The nanobody covers a largely aromatic surface on the catalytic lytic transglycosylase from Calditerrivibrio nitroreducens, formed by short strands, the loop between them and an adjoining helical stretch. Every structure and binding outcome described here is computed rather than measured.

Target sequence: MKTFFCLLLSFISSVAYPYCFDEAEKIYNVNKELLIAIAKVESNMRPDAINWNRNGTFDYGVMQINSAWYYELGEEKWHKLADPCENVKTGAMILSKCIKKYGFNWKAVDCYNKGSKASDFSSYVLKVYKQLVSSSKNKKVMDQ

Starting nanobody sequence: EVQLVESGGGLVQAGGSLRLSCVASGITVGTRIMAWYRQPPGNERDWVATIFKDKSSYADSVKGRFTVSRDNAKNTLYLQMNSLEPEDTATYYCWDLRYKIWGQGTLVTVSS

In silico complex, binder last:
Amino acid sequence: MKTFFCLLLSFISSVAYPYCFDEAEKIYNVNKELLIAIAKVESNMRPDAINWNRNGTFDYGVMQINSAWYYELGEEKWHKLADPCENVKTGAMILSKCIKKYGFNWKAVDCYNKGSKASDFSSYVLKVYKQLVSSSKNKKVMDQ
Amino acid sequence: EVQLVESGGGLVQAGGSLRLSCVASGITVGTRIMAWYRQPPGNERDWVATIFKDKSSYADSVKGRFTVSRDNAKNTLYLQMNSLEPEDTATYYCWDLRYKIWGQGTLVTVSS
Repeated sequence: MKTFFCLLLSFISSVAYPYCFDEAEKIYNVNKELLIAIAKVESNMRPDAINWNRNGTFDYGVMQINSAWYYELGEEKWHKLADPCENVKTGAMILSKCIKKYGFNWKAVDCYNKGSKASDFSSYVLKVYKQLVSSSKNKKVMDQ
Repeated sequence: EVQLVESGGGLVQAGGSLRLSCVASGITVGTRIMAWYRQPPGNERDWVATIFKDKSSYADSVKGRFTVSRDNAKNTLYLQMNSLEPEDTATYYCWDLRYKIWGQGTLVTVSS
């Protein structure tokens, strides 16, 4: 009788879904507080979020990875984006490309949303800034 | 070898309905990202509908009239087209996003 309760407890402890913001920061050299702010703006941290775009593409998961990436990622990697850790790492990779292109500034943040049509002052940038300001740490991260 | 074969096109009067089929071989339509596009005579291909898992989306011009679905037992993607208009006249293509392949297309002509 008592041995069955131990087995049940081990199953409960195996259901953890970390977002891997710390790991993504280290791999891609991007600030984790910025990644968290983007995740909140994009999906409110929801791994199952889908937002359909008018051009026939859609944005998927915690970091709202666009379905155009399906070609480059392939079927197996794309389906792993349901995992919040894999989704955040992929979003960090995309943000790192934007930072490499534009530098560490608000245009790079807007690039995450708009790609090559990024600007310094957009509604997206203001939403990300607002998320950062809700924490005292966030002002230090973006030092303008 | 991956192939997509569209069928079900034809001539229909305005207000009519058609169901297009896209039979896949070499891949399973399953949960893949697949789409329908259409090419009006002398124009670029336009997006019509996308399906991923059990979720779908439509171009504004076809919302409420067209429905994309799939039957995994038949390995087939469908496009149900209702309340057809002359502006829906086009060659319709099935599209697989991963392999970026098109079928041969099936012609839909809507007469007034």

Residues are numbered sequentially along each chain, not by an antibody scheme. The nanobody's CDR2 and nearby framework cover the target's strands and loop, from Ile50 to Tyr60. CDR3 meets the helical stretch around the target's Tyr70, and CDR1 spans the two regions. Edits always refer to the nanobody, and each variant is compared with the baseline, the best design so far.

## Variant 1: Ser56Asp

Under Ser56Asp, predicted affinity stays about the same. This CDR2 position only grazes the target's Trp52 with either side chain, so the added charge probably has little to act on. The starting design remains the baseline.

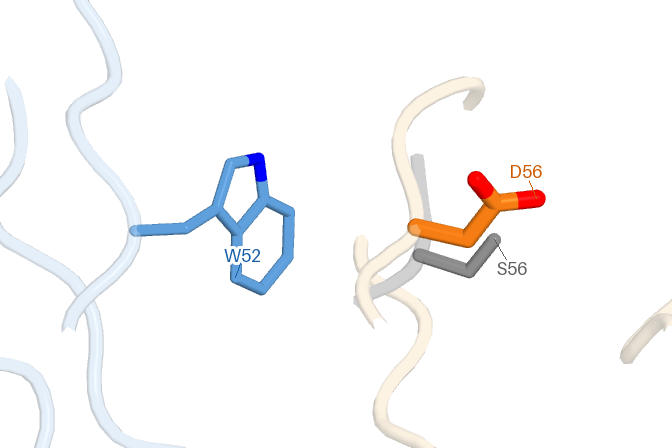
Ser56Asp beside the target's Trp52, with the old side chain in gray, the new one in orange and target residues in blue. Dashes in these pictures mark polar contacts in a single prediction; a bond that most other predictions lack is treated as absent in the text.

## Variant 2: Ile33Trp

As far as predicted binding goes, Ile33Trp is detrimental. In CDR1, isoleucine nestles against the target's Phe58, Tyr70 and Trp78. The variant cannot be placed with confidence, but a plausible reading is that the indole is too large for this aromatic niche. Ile33 stays.

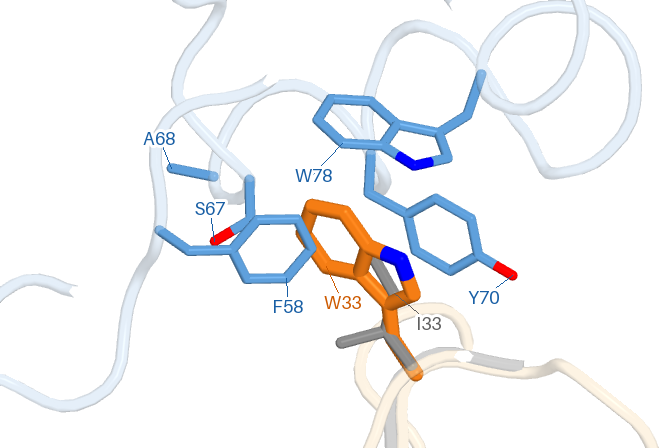
Ile33Trp laid onto the earlier design's pose, with the target's Phe58, Ser67, Ala68, Tyr70 and Trp78.

## Variant 3: Lys55Gln/Ser57Phe

Modelled binding after Lys55Gln/Ser57Phe moves downward from the baseline. Both original CDR2 residues rest against the target's Trp52. The variant removes a charge and adds a bulky ring, but it has no reliable pose, and the two effects cannot be separated. Neither edit is kept.

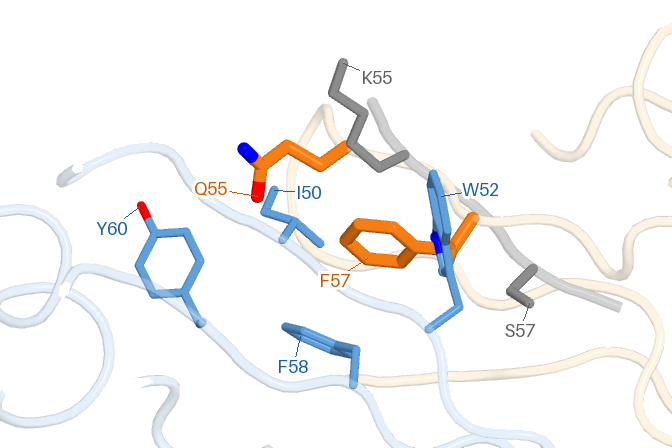
Lys55Gln/Ser57Phe with the target's Ile50, Trp52, Phe58 and Tyr60.

## Variant 4: Phe52Trp

With Phe52Trp, predicted affinity rises. The CDR2 phenylalanine lies against the target's Phe58, Tyr60, Trp78 and His79. Tryptophan keeps the first three and gives up His79, while the nanobody's Thr31 gains a hydrogen bond to the target's Glu75. The broader ring probably covers this aromatic cluster more fully. The variant becomes the baseline.

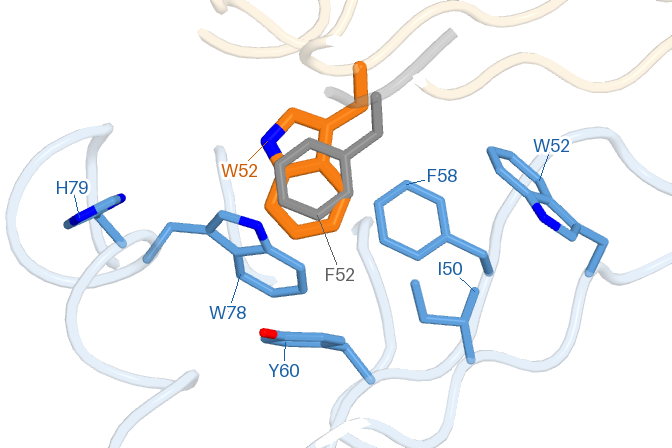
Phe52Trp with the target's Ile50, Trp52, Phe58, Tyr60, Trp78 and His79.

## Variant 5: Leu97Phe/Lys100Arg

For computed binding, Leu97Phe/Lys100Arg is beneficial. In CDR3, Leu97 touches the target's Tyr70, whereas phenylalanine also reaches Thr57 and Ser67. Arg100 lies against the target's Tyr71, as lysine does, and the nanobody's Thr31 loses its hydrogen bond. Flat aromatic and guanidinium groups both suit tyrosine partners, so either edit could contribute. Both enter the baseline.

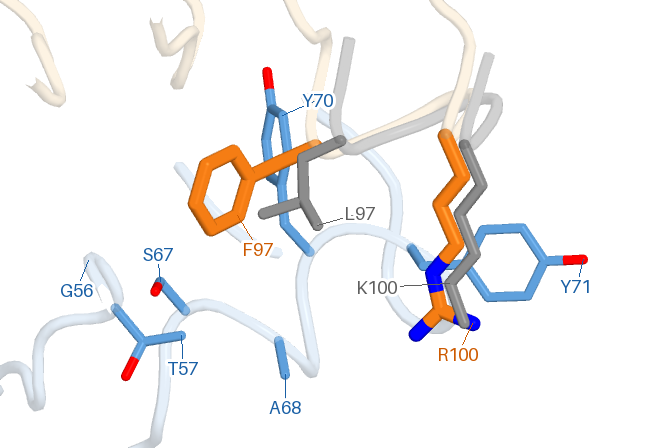
Leu97Phe/Lys100Arg with the target's Gly56, Thr57, Ser67, Ala68, Tyr70 and Tyr71.

## Variant 6: Thr50Pro/Arg100Lys

Predicted binding after Thr50Pro/Arg100Lys falls far below the baseline. Thr50 in CDR2 touches the target's Trp52 and hydrogen-bonds to the backbone of Gly56, while Arg100 meets Tyr71. Proline lacks a hydrogen-bond donor and could distort the nanobody's strand. With two edits and no trustworthy pose, however, the cause is uncertain. Both are discarded.

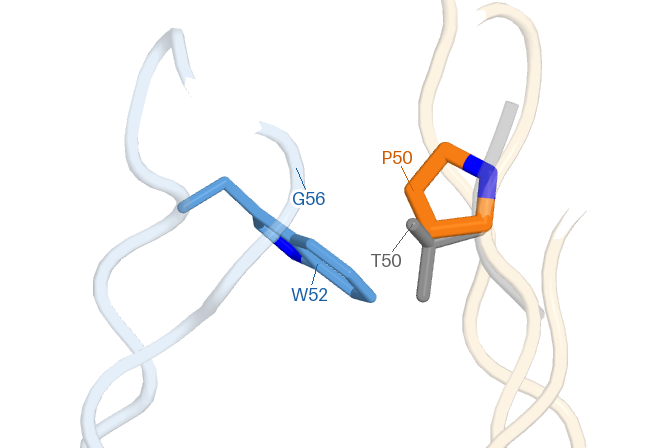
Thr50Pro laid onto the earlier design's pose, with the target's Trp52 and Gly56.

## Variant 7: Arg32Lys

Under Arg32Lys, modelled affinity drops. Arg32 in CDR1 forms a salt bridge with the target's Glu75. Lysine preserves it and adds packing against Tyr70 and Glu75, and the nanobody's Tyr37 gains a hydrogen bond to the backbone of the target's Asn55. These contacts do not explain the loss, though arginine may pair with the carboxylate in a better geometry. Arg32 stays.

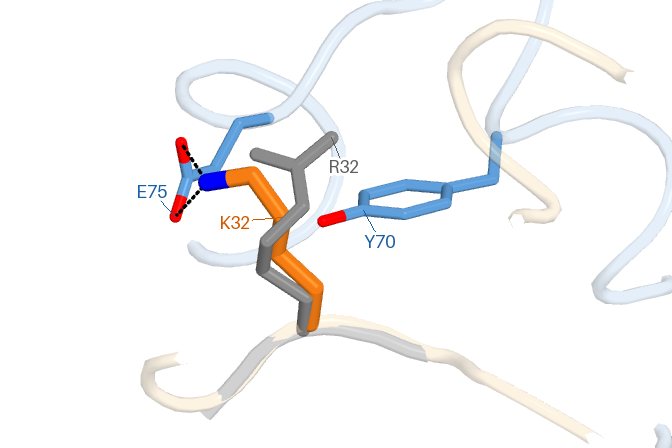
Arg32Lys with the target's Tyr70 and Glu75.

## Variant 8: Ile33Phe

As far as predicted binding goes, Ile33Phe is strongly detrimental. Like isoleucine, the ring touches the target's Phe58 and Tyr70, but it trades Trp78 for Ser67. The nanobody's Phe97 loses its hold on the target's Thr57, Ser67 and Tyr70, although the nanobody's Lys53 now touches the target's His79. The new ring seems to crowd out Phe97, and the edit is rejected.

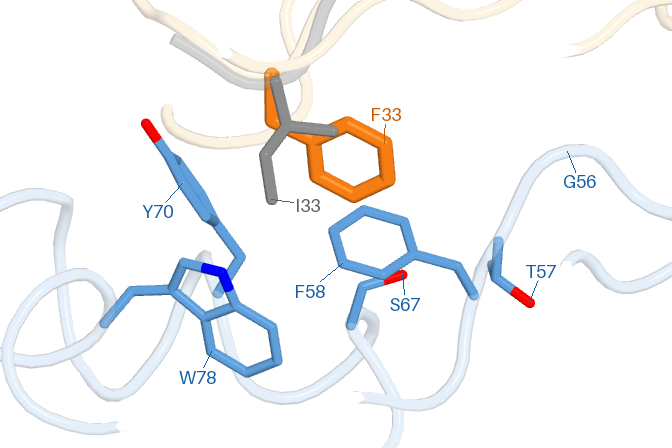
Ile33Phe with the target's Gly56, Thr57, Phe58, Ser67, Tyr70 and Trp78.

## Variant 9: Trp52Leu

Computed binding after Trp52Leu moves sharply downward. Tryptophan covers the target's Phe58, Tyr60 and Trp78, whereas the leucine variant has no dependable pose. Hydrophobicity alone appears insufficient here, which fits the earlier preference for the larger ring. The nanobody keeps Trp52.

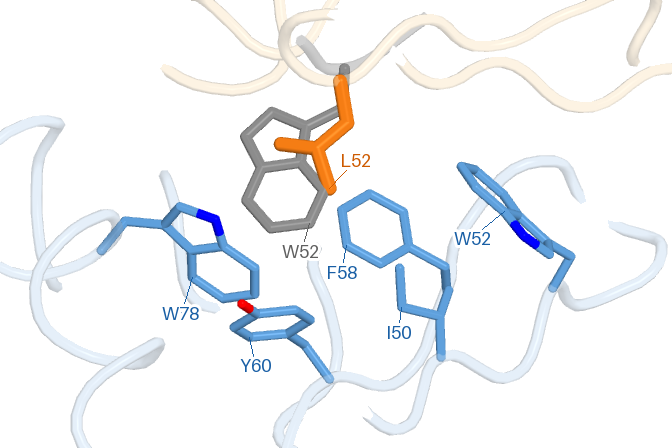
Trp52Leu with the target's Ile50, Trp52, Phe58, Tyr60 and Trp78.

## Variant 10: Arg32Tyr

With Arg32Tyr, predicted affinity declines. Tyrosine lies against the target's Tyr70 and Glu75 but cannot form arginine's salt bridge. The lost charge may matter, although the lysine variant suggests that charge is not the only requirement. The baseline is unchanged.

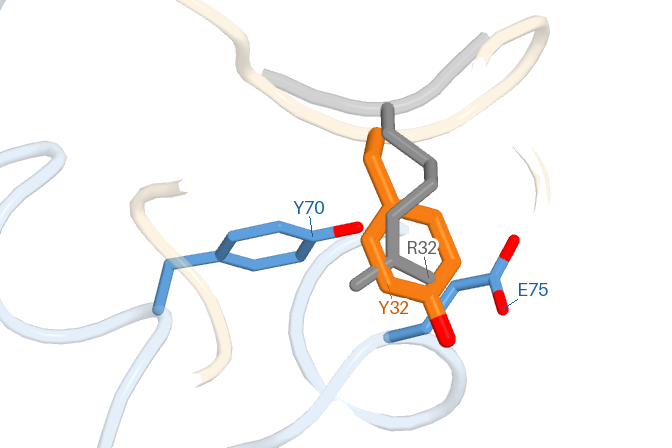
Arg32Tyr with the target's Tyr70 and Glu75.

## Variant 11: Ser57Leu

For modelled binding, Ser57Leu is highly unfavorable. Serine and leucine both touch the target's Trp52, so the contacts offer no explanation. Since the variant carrying phenylalanine here also fares worse, there may be room only for a small side chain. Ser57 stays.

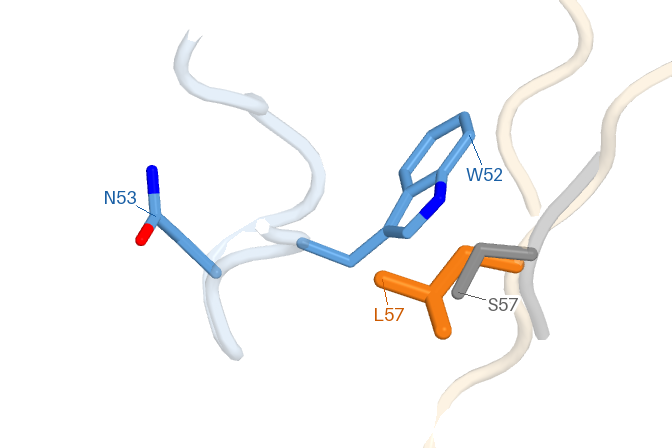
Ser57Leu with the target's Trp52 and Asn53.

## Variant 12: Arg32Pro/Arg98Asp

Predicted binding after Arg32Pro/Arg98Asp slips below the baseline. Proline touches the target's Tyr70 and Glu75 but gives up the salt bridge. In CDR3, Arg98 lies against the target's Tyr70 and Gly74 and hydrogen-bonds to the backbone of Tyr71, while aspartate keeps only Tyr70. The nanobody's Tyr37 again bonds to the backbone of the target's Asn55. Removing two positive charges near an acidic residue may be costly, but neither edit can be singled out, and neither is kept.

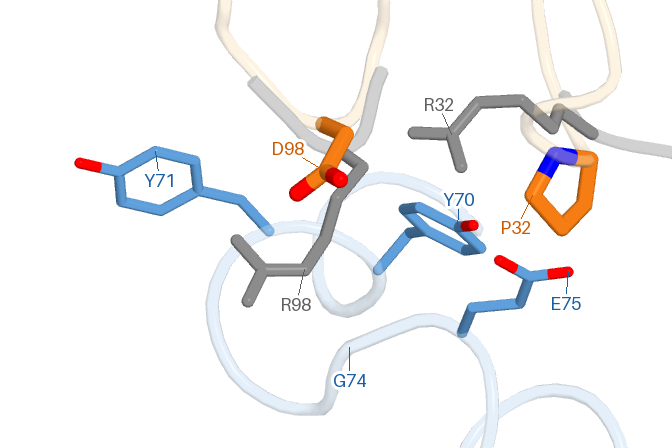
Arg32Pro/Arg98Asp with the target's Tyr70, Tyr71, Gly74 and Glu75.

## Variant 13: Arg98Gly

Under Arg98Gly, computed affinity increases. Glycine gives up arginine's packing and hydrogen bond and merely brushes the target's Tyr70 and Tyr71. In the framework, the nanobody's Asp60 regains a salt bridge with the target's Arg54 that the starting design also has. The local contacts do not account for the gain, but a smaller, more flexible residue may let the nanobody settle better as a whole. Gly98 joins the baseline.

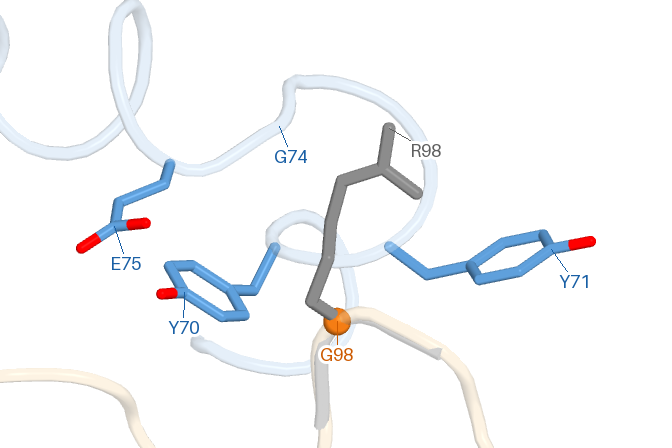
Arg98Gly with the target's Tyr70, Tyr71, Gly74 and Glu75.

## Variant 14: Ile33Phe with Gly98 in place

As far as predicted binding goes, Ile33Phe is strongly detrimental on this baseline too. The ring again exchanges the target's Trp78 for Ser67, and the nanobody's Phe97 loses contact with the target's Ser67 and Tyr70. Shrinking residue 98 apparently does not relieve the competition between the two rings. Ile33 stays.

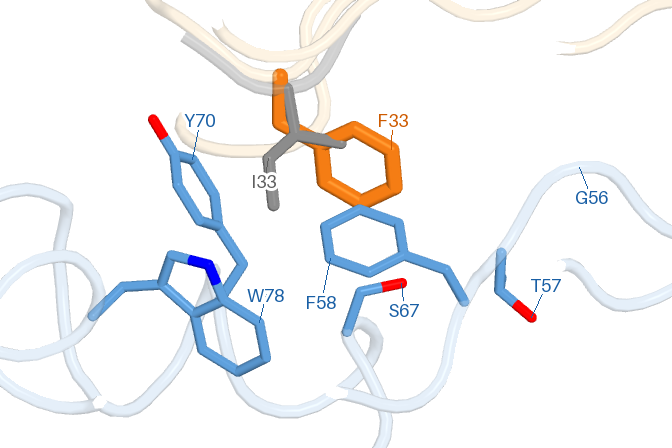
Ile33Phe with the target's Gly56, Thr57, Phe58, Ser67, Tyr70 and Trp78.

## Variant 15: Arg32Lys/Lys55Glu

Modelled binding after Arg32Lys/Lys55Glu drops steeply. Lys32 retains the salt bridge and packs against the target's Glu75, which also gains a hydrogen bond from the nanobody's Thr31. Glu55 sits more closely against the target's Ile50 and Trp52 than Lys55 does. Arg32Lys alone is unfavorable on an earlier baseline, and a carboxylate beside nonpolar side chains may add a desolvation cost, though its share is unknown. Both edits are discarded.

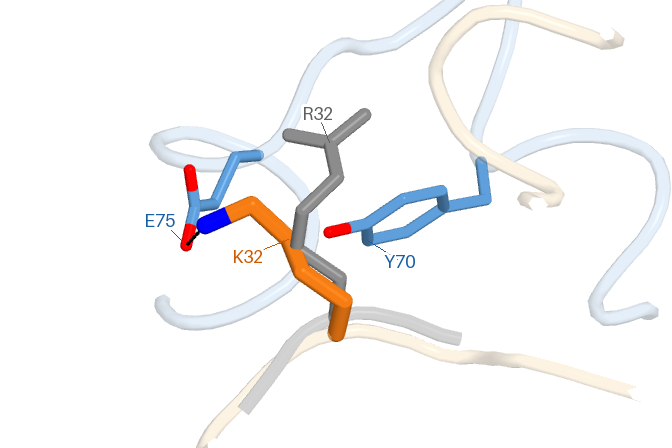
Arg32Lys with the target's Tyr70 and Glu75.

## Variant 16: Trp52Phe/Gly98Arg

With Trp52Phe/Gly98Arg, predicted affinity falls a long way. Phenylalanine keeps the target's Phe58, Tyr60 and Trp78 but exchanges Ile50 for His79. Arg98 returns to the target's Tyr70 and Gly74, and the nanobody's Asp60 loses its salt bridge with the target's Arg54. Each edit undoes an individually favorable change, so both probably contribute. The baseline stands.

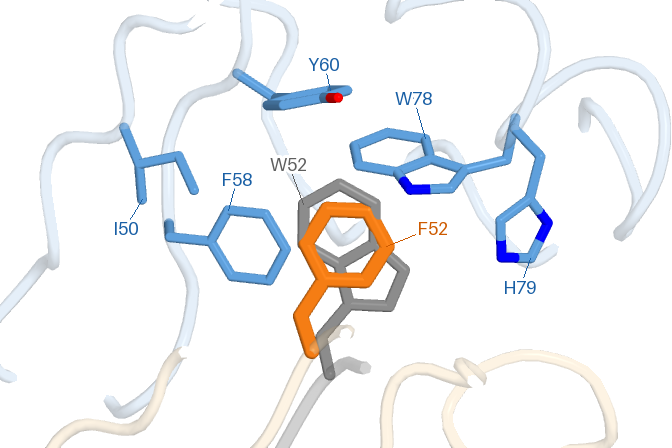
Trp52Phe with the target's Ile50, Phe58, Tyr60, Trp78 and His79.

## Variant 17: Trp52Phe/Phe97Leu

For computed binding, Trp52Phe/Phe97Leu is severely detrimental. Residue 52 loses the target's Ile50, while Leu97 touches the target's Ser67 and Tyr70 as phenylalanine does. The nanobody's Arg32 gains packing against the target's Glu75, and its Lys53 gains a hydrogen bond to the target's Tyr60. However, framework residues Trp47 and Asp60 both lose the target's Arg54. The smaller side chains may shift the nanobody's seating, though their separate roles are unresolved. Neither edit is kept.

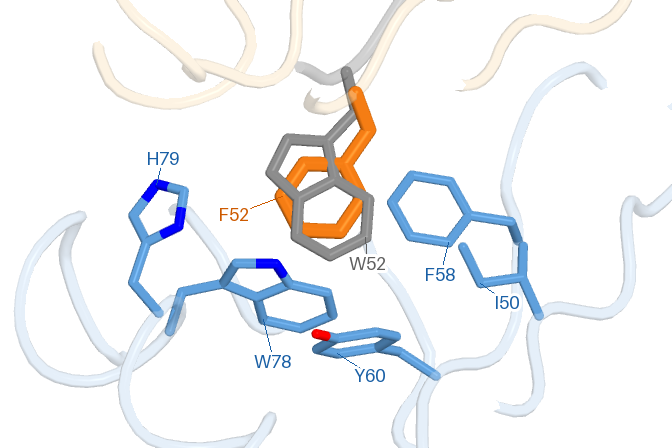
Trp52Phe with the target's Ile50, Phe58, Tyr60, Trp78 and His79.

## What the target favors

The best design is variant 13, carrying Phe52Trp/Leu97Phe/Arg98Gly/Lys100Arg. It is predicted to bind far better than the starting nanobody, with a confidently modelled interface.

Final nanobody sequence: EVQLVESGGGLVQAGGSLRLSCVASGITVGTRIMAWYRQPPGNERDWVATIWKDKSSYADSVKGRFTVSRDNAKNTLYLQMNSLEPEDTATYYCWDFGYRIWGQGTLVTVSS

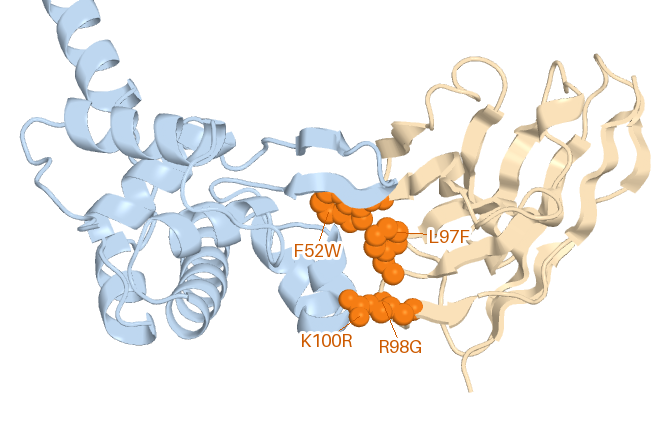
The whole final complex, with the target in pale blue, the nanobody in pale orange and side chains that differ from the start as orange spheres.

The predictions favor tryptophan at nanobody position 52, spread across the target's Ile50, Phe58, Tyr60 and Trp78. Beside it, they favor compact isoleucine at 33, against the target's Phe58, Tyr70 and Trp78. In CDR3, Phe97 meets the target's Ser67 and Tyr70, and Arg100 lies against Tyr71 and hydrogen-bonds to the backbone of Ala68. These two are supported only as a pair, while glycine at 98 is favored in its own right.

Around this core, arginine at nanobody position 32 is the preferred partner for the target's Glu75. The nanobody's small Ser57 and Thr50 rest against the target's Trp52, with Thr50 also bonding to the backbone of Gly56. Framework residues Trp47 and Asp60 hold the target's loop at Arg54, although neither is tested by an edit.

The predictions argue against aromatic rings at nanobody position 33, smaller residues at 52, bulk at 57 and replacing Arg32. Proline at 50 and glutamine or glutamate at 55 are also suspect, but each appears only alongside another edit. Overall, the modelled interface favors side chains sized to their sites, and added contacts alone are a poor guide to that fit.